Interviewer: A glutamate offers its negative charge from a helix of our target, one turn away from a greasy leucine. The protein is peptide methionine sulfoxide reductase MsrA from Bacillaceae, and the binder is an 85-residue minibinder.

The target sequence is: MNYATFAAGCFWGVEALFQQLNGVISTSAGFTGGETINPSYEDVYTELTGHAEAVRVEFDPSLISYEELLEVFFDNHNPTSLNRQGEDIGTRYRSAVFFHTEEQESAALIAKGKLSSSGRFKKPIVTQVVPATTFYRAEEYHQSYLAKRGQSSCKIS

The starting binder sequence is: SAEEKRREALRRWEEVLEELRREAERARSDEEFLEISIKAFRAQKRLIEEYLPPGQKSQADRAVMARMQALQTEFEEELFARARQ

Predicted structure:
Amino acid sequence: MNYATFAAGCFWGVEALFQQLNGVISTSAGFTGGETINPSYEDVYTELTGHAEAVRVEFDPSLISYEELLEVFFDNHNPTSLNRQGEDIGTRYRSAVFFHTEEQESAALIAKGKLSSSGRFKKPIVTQVVPATTFYRAEEYHQSYLAKRGQSSCKIS
Amino acid sequence: SAEEKRREALRRWEEVLEELRREAERARSDEEFLEISIKAFRAQKRLIEEYLPPGQKSQADRAVMARMQALQTEFEEELFARARQ
Repeated sequence: MNYATFAAGCFWGVEALFQQLNGVISTSAGFTGGETINPSYEDVYTELTGHAEAVRVEFDPSLISYEELLEVFFDNHNPTSLNRQGEDIGTRYRSAVFFHTEEQESAALIAKGKLSSSGRFKKPIVTQVVPATTFYRAEEYHQSYLAKRGQSSCKIS
Repeated sequence: SAEEKRREALRRWEEVLEELRREAERARSDEEFLEISIKAFRAQKRLIEEYLPPGQKSQADRAVMARMQALQTEFEEELFARARQ
């Protein structure tokens, strides 16, 4: 199994982003990176759980590389926006890469560093690079939310 | 004691960052700046593992980890500002 886990604001839009990619086998919208067990959407909304809204991506590495997933991730949100994404304010909307392997850790740090040195952004890249922990799948209502409604994104900025 | 270990973790972290600042003064290529950034990240991880409990973290442990992360963020901002010059 090859998993990648990303947080970049509202998981509806993040899931839709990855679902459209050739080589992505499945996606799950959920919560991770915090300290509470089995959080509900309402629990995470309190900002007291430490969890981020995140998408876990199952991918075929022969069709799409982890590095290509990182490129899509960094290209499609504002990685300089501390604990917010556009009008979505809070630690639950933070920019983060939750790595599953040492290779993923290295790739994420390299991608972040190259972006930081490129001059593309005037502000520091604040994306967290941290180990993947338990991923809590959100209720079925949230899964493929935009795809079910014929939309490709809601808000990633 | 746990308090003494937390203080030592911060002291050692500040020493590591000072050493890396000296390396950054001599760095000239994007590759060198990237290597220094990765060294900082991995050094922080090692110090947390060495000085803080491996399981559940206390409130005081988490405060030290947050302070260490804030220092790393400041360091990375300085580091990559040099790289862009």

How do we judge a mutant?

Designer: Every structure and outcome here is computed rather than measured, with each effect reflecting how a model rates the predicted interface. We compare each mutant with the parent sequence, meaning the best design so far.

Interviewer: What does p.Phe80Leu do in the binder's third helix?

Designer: It underperforms in silico. Leucine keeps the position hydrophobic but gives up the broad aromatic ring. Neither the starting binder nor this mutant can be placed reliably on the target, so contacts cannot explain the drop. Phe80 stays.

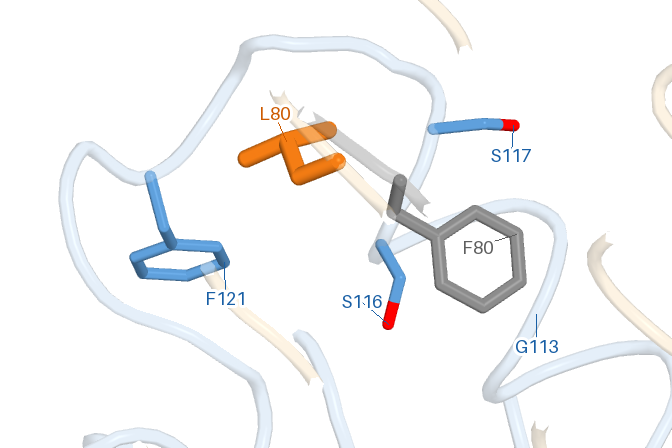
The binder's p.Phe80Leu mutation, with the old side chain in gray, the new one in orange, and target Gly113, Ser116, Ser117 and Phe121 in blue. These views use one predicted model apiece and draw its polar contacts as dashes; some don't hold up in repeat predictions, and the text doesn't count them.

Interviewer: And p.Leu34Trp, in the second helix?

Designer: This mutant also underperforms the parent sequence. Tryptophan is much bulkier than leucine and may be harder to accommodate, though that is a guess while the binder's placement is uncertain.

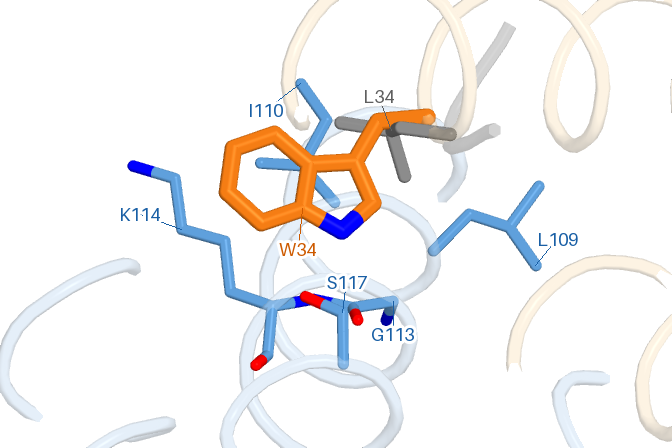
The p.Leu34Trp mutation beside target Leu109, Ile110, Gly113, Lys114 and Ser117.

Interviewer: What about reversing a charge in the first helix with p.Glu19Arg?

Designer: The computed result is about level. Exchanging an acid for a base leaves the binder without a dependable pose, and the parent sequence keeps Glu19.

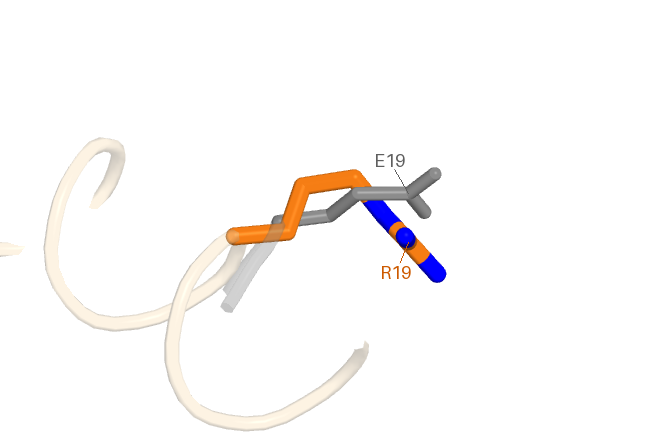
The p.Glu19Arg mutation, with no target residue near enough to draw.

Interviewer: How does p.Ile38Ala fare, back in the second helix?

Designer: In silico, it underperforms. Alanine suits a helix, but it removes most of a branched hydrophobic side chain. That lost surface may matter, although there is no trustworthy complex in which to check.

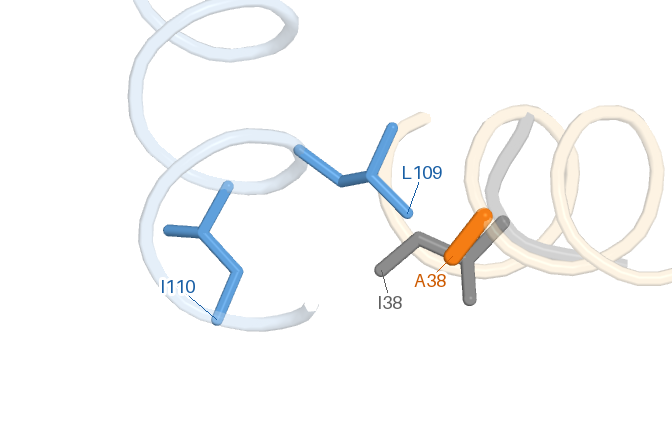
The p.Ile38Ala mutation near target Leu109 and Ile110.

Interviewer: Near the binder's C terminus, what comes of p.Arg84Leu?

Designer: Leucine underperforms arginine in the prediction. The end of the third helix loses a positive charge and a hydrogen bond donor, but with the docking unresolved I cannot name a lost partner.

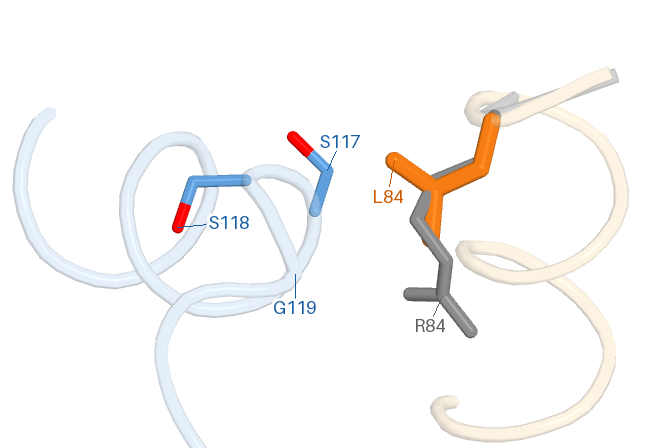
The p.Arg84Leu mutation with target Ser117, Ser118 and Gly119, the old binder superimposed on the new pose.

Interviewer: And next door, p.Ala83Thr?

Designer: That underperforms too. Threonine branches close to the backbone and is less comfortable in a helix than alanine, which is one possible reason. The pose remains uncertain, and the starting design is still the parent sequence.

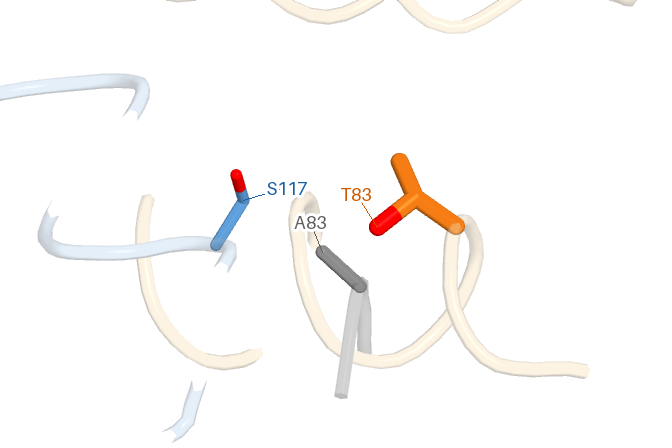
The p.Ala83Thr mutation alongside target Ser117.

Interviewer: What happens with p.Phe41Asn, in the second helix?

Designer: It outperforms the parent sequence by a wide margin in silico, and we carry it forward. The binder now takes a well-defined position. Its Asn41 hydrogen bonds to target Glu105, the glutamate you began with, and to the backbone of target Val129 in a strand.

My inference is that this spot suits a compact polar group. Asparagine's amide can both donate and accept hydrogen bonds, linking the target's helix and strand. A phenylalanine ring would take more room and satisfy neither partner.

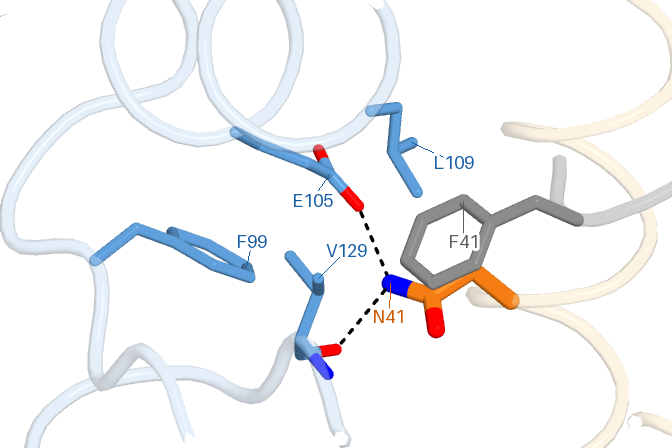
The p.Phe41Asn mutation among target Phe99, Glu105, Leu109 and Val129.

Interviewer: With Asn41 in place, what does p.Ile38Arg do?

Designer: The mutant underperforms in silico. Binder Ile38 rests against target Leu109. Arginine instead forms salt bridges with target Glu102 and Glu105, lies against Glu105 and hydrogen bonds to Ser106. Elsewhere, binder Gln56, Glu77 and Phe80 gain contacts with target Leu48, Ser116 and Lys112, respectively.

Extra contacts need not make a better interface. Since alanine also falls short here, I suspect the position needs isoleucine's hydrophobic fit against the leucine. We keep Ile38.

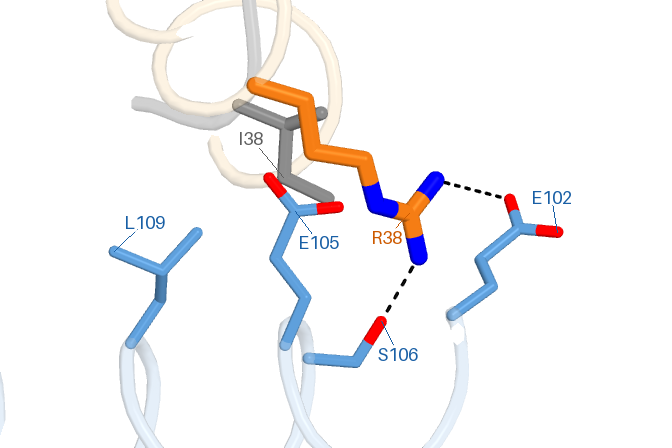
The p.Ile38Arg mutation with target Glu102, Glu105, Ser106 and Leu109.

Interviewer: One turn along that helix, how about p.Arg42Met?

Designer: It underperforms severely in the prediction. Binder Arg42 makes a salt bridge with target Glu105, and with methionine the whole binder loses its reliable placement. Methionine is long and flexible but uncharged, which suggests that arginine's charged tip helps locate the helix on this acidic patch. Arg42 stays.

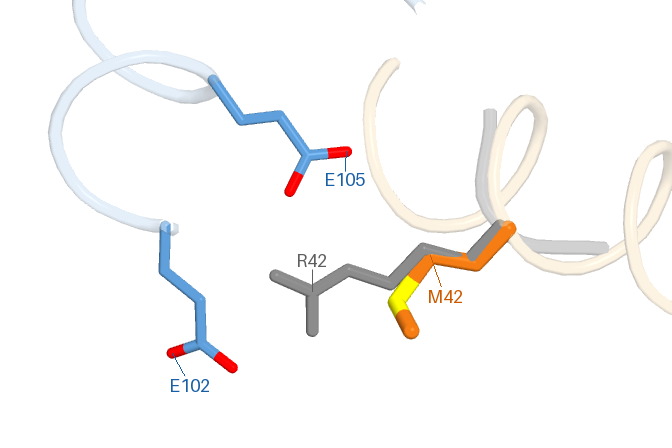
The p.Arg42Met mutation near target Glu102 and Glu105, the mutant superimposed on the earlier design's pose.

Interviewer: What about p.Gly55Glu, in the loop after the second helix?

Designer: It roughly ties with the parent sequence. Glycine only grazes target Glu35, and glutamate does likewise. A salt bridge appears between binder Lys57 and that same Glu35, but with no overall computed gain, Gly55 remains.

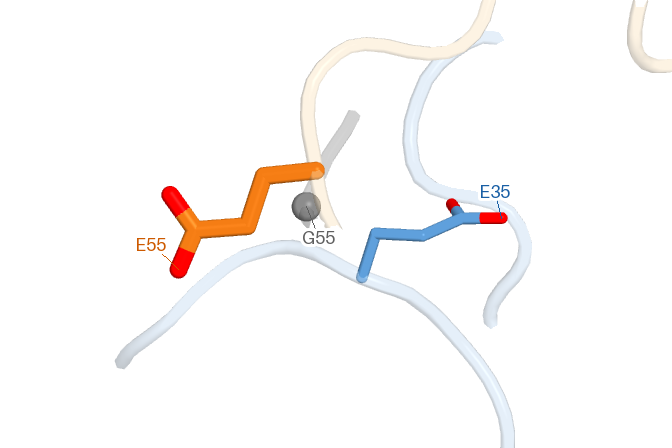
The p.Gly55Glu mutation next to target Glu35.

Interviewer: How does p.Lys45Arg turn out, in the second helix?

Designer: Arginine outperforms lysine in silico and joins the parent sequence. Binder Lys45 leans on target Pro131. Arg45 preserves that contact and adds a salt bridge to target Glu105. Its longer reach and broader charged group plausibly allow it to touch both, though this comparison alone does not establish that the bridge causes the gain.

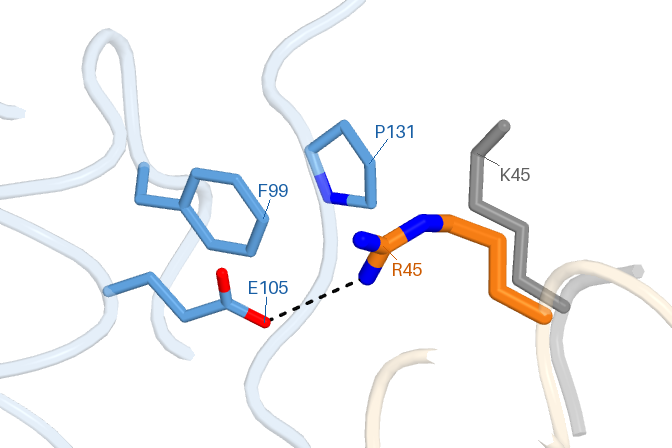
The p.Lys45Arg mutation with target Phe99, Glu105 and Pro131.

Interviewer: And the same exchange in the loop, p.Lys57Arg?

Designer: This mutant outperforms as well, so Arg57 is carried forward. Lysine lies against target Glu35, while arginine both lies against it and forms a salt bridge. The flat guanidinium group pairs well with a carboxylate, which may explain the benefit.

Other contacts shift too. Binder Leu34, Ile38 and Arg42 settle against target Gly113, Ser106 and Glu105, respectively. Meanwhile, binder Arg42 loses a salt bridge to target Glu102, and binder Gln56 loses a hydrogen bond to the backbone of target Leu48. The effect may therefore extend beyond the loop.

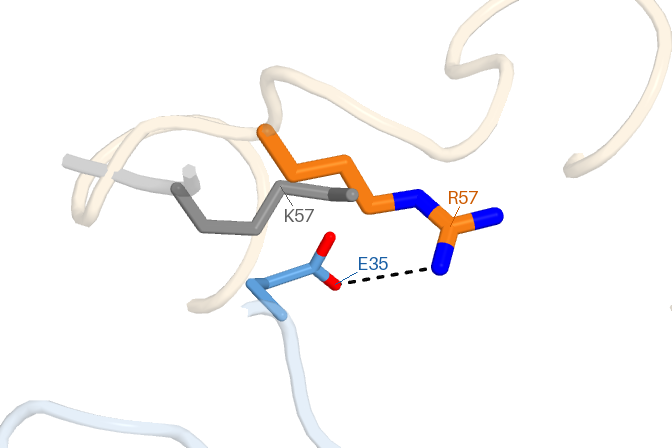
The p.Lys57Arg mutation beside target Glu35.

Interviewer: At the start of the second helix, what does p.Asp30Leu do?

Designer: It outperforms in silico and becomes the new parent sequence. Aspartate has no consistent contact with the target, whereas leucine brushes target Lys114 and Ser117. Binder Leu34 also gains packing against Lys114. Leucine's own contacts are light, so it may help by letting this end of the helix settle against the hydrocarbon part of that lysine.

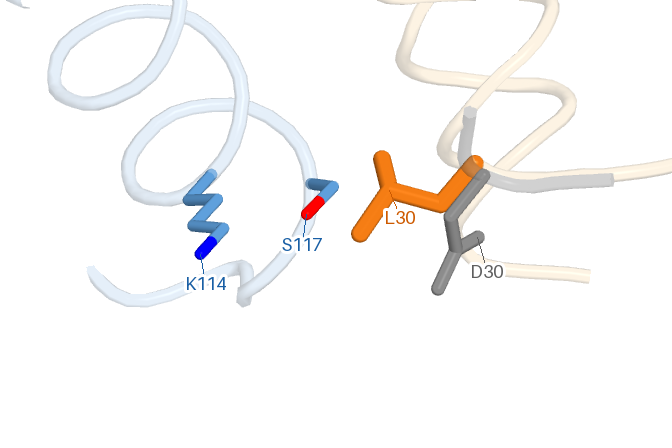
The p.Asp30Leu mutation near target Lys114 and Ser117.

Interviewer: What is the result of p.Asn41Arg?

Designer: By a large margin, it underperforms. Binder Asn41 hydrogen bonds to target Glu105 and the Val129 backbone while touching Leu109. Arginine keeps all those partners and makes a salt bridge to Glu105, so locally it looks attractive.

Along the helix, however, binder Leu34 leaves target Gly113 and Lys114 for Leu109, and binder Ile38 loses its contact with Leu109. I infer that the larger side chain disturbs how the helix sits, which also fits the poor showing of phenylalanine. Asn41 stays.

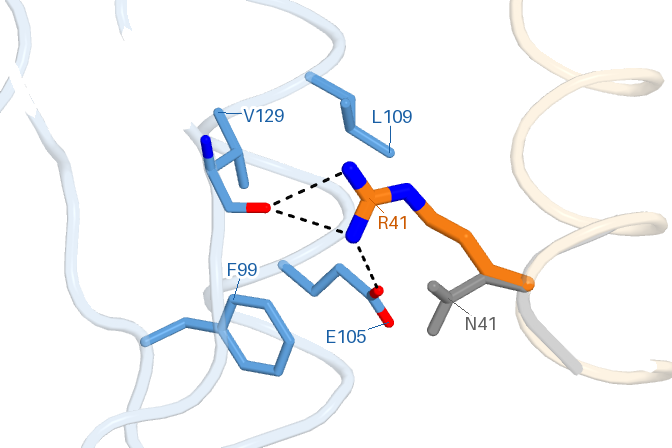
The p.Asn41Arg mutation with target Phe99, Glu105, Leu109 and Val129, the old binder superimposed on the new pose.

Interviewer: How about p.Leu30Tyr?

Designer: Tyrosine underperforms leucine in silico. In place of light contacts with target Lys114 and Ser117, it hydrogen bonds to the backbone of target Gly113 and Lys114. Binder Leu34 loses its packing against both of those residues. As with aspartate, the poorer result accompanies less packing by Leu34, so supporting that neighbor may be what matters. We retain Leu30.

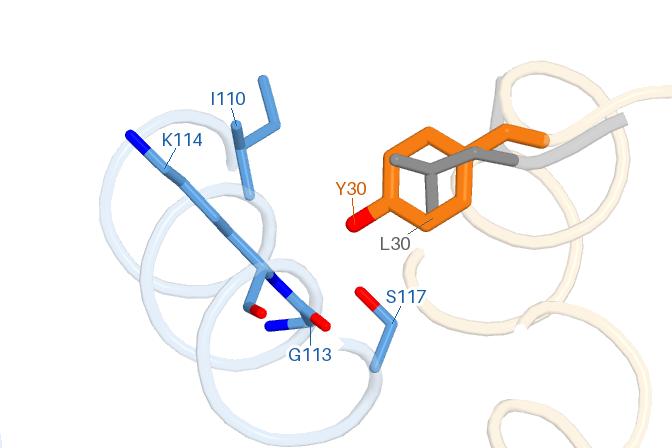
The p.Leu30Tyr mutation alongside target Ile110, Gly113, Lys114 and Ser117.

Interviewer: What happens with the reversion p.Arg45Lys in this parent sequence?

Designer: The prediction is essentially unchanged, and Arg45 stays. Arginine here contacts target Phe99 and Pro131 and bridges to Glu105. Lysine sits against target Val130 and Pro131 without that bridge. Arginine's earlier advantage does not recur now that binder Leu30 and Arg57 are present. It may depend on the surrounding sequence, but the contacts do not settle why.

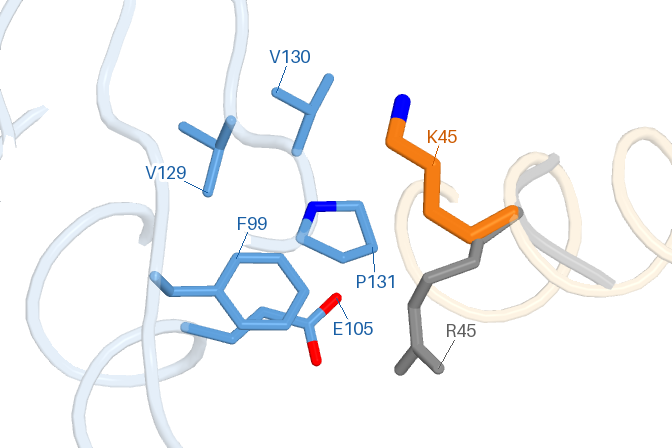
The p.Arg45Lys mutation among target Phe99, Glu105, Val129, Val130 and Pro131.

Interviewer: And p.Arg84Gln, in the third helix?

Designer: It performs on a par with the parent sequence. Both side chains hydrogen bond to the backbone of target Ser116 and rest against Ser117. Glutamine adds a bond to the Ser117 backbone, and binder Thr73 meets target Pro124, without a net benefit. Given leucine's earlier result, hydrogen bonding may matter more than charge here, although that comparison lacks a reliable pose. Arg84 is retained.

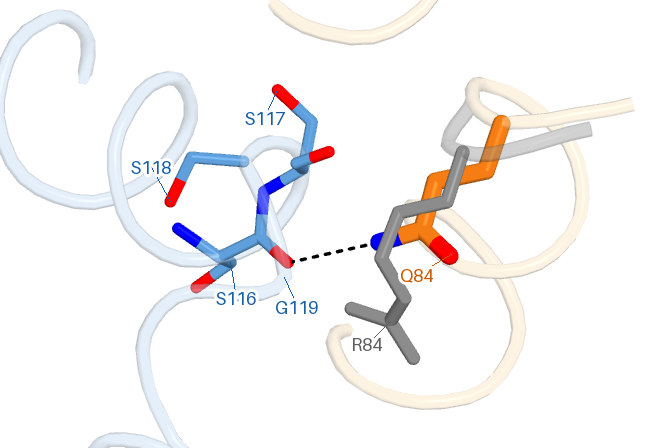
The p.Arg84Gln mutation with target Ser116, Ser117, Ser118 and Gly119.

Interviewer: What does p.Arg45Leu do?

Designer: In silico it comes out about even, so the parent sequence stands. Leucine gives up the salt bridge to target Glu105, keeps contact with Phe99 and Pro131, and adds Val130. Those target residues are nonpolar, and packing against them may be enough. Lysine, arginine and leucine all reach target Pro131 and fare similarly in this background.

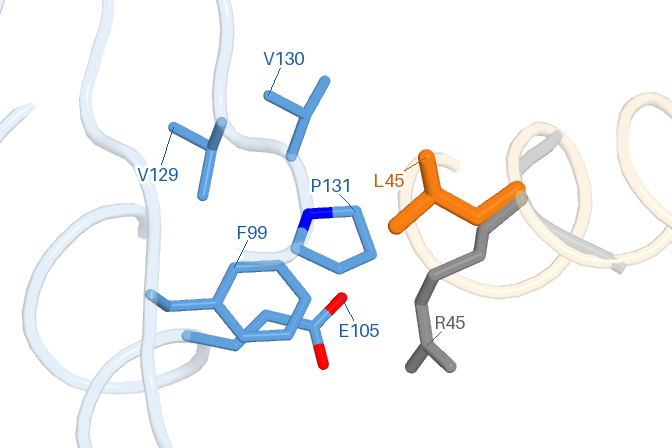
The p.Arg45Leu mutation beside target Phe99, Glu105, Val129, Val130 and Pro131.

Interviewer: Which design is best overall?

Designer: The one combining p.Asp30Leu, p.Phe41Asn, p.Lys45Arg and p.Lys57Arg. It far outperforms the start in silico and has a confidently predicted interface, though whether it really binds is unknown.

Its sequence is: SAEEKRREALRRWEEVLEELRREAERARSLEEFLEISIKANRAQRRLIEEYLPPGQRSQADRAVMARMQALQTEFEEELFARARQ

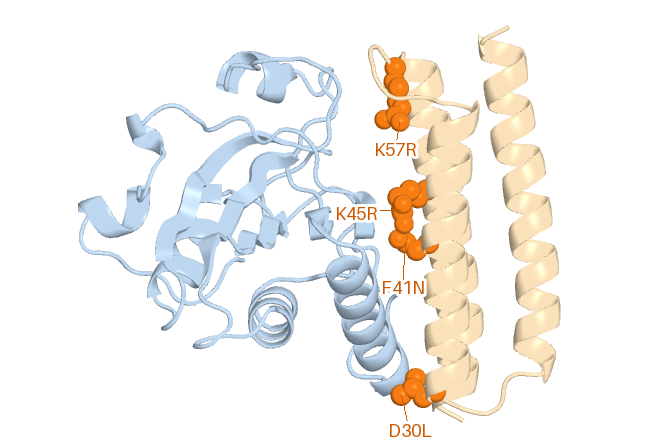
The whole final complex, with the target in pale blue, the binder in pale orange and side chains that differ from the start as orange spheres.

Interviewer: So what does this target want from a binder?

Designer: The predictions favor a second helix with a polar center and hydrophobic packing beside it. At the center, a compact Asn41 links target Glu105 to the Val129 backbone, and a positively charged Arg42 pairs with that glutamate. Binder Leu34 and Ile38 cover the target helix from Ser106 to Lys114, with Leu30 at the edge. In the binder's loop, arginine is favored at position 57, opposite target Glu35.

Binder position 45 accepts arginine, lysine or leucine against target Pro131, and position 84 accepts arginine or glutamine at the backbone of target Ser116. The third helix also lays Phe80, preferred over leucine in the starting design, across target Gly113, Ser116 and Ser117. Binder Glu76 pairs with target Lys112, though no mutant tests it.

Above all, the predictions argue against a bulky residue at binder position 41 and against losing the arginine at 42. They also disfavor shrinking Ile38, placing tryptophan at 34, or gaining polar contacts at the expense of the packing made by Leu34 and Ile38.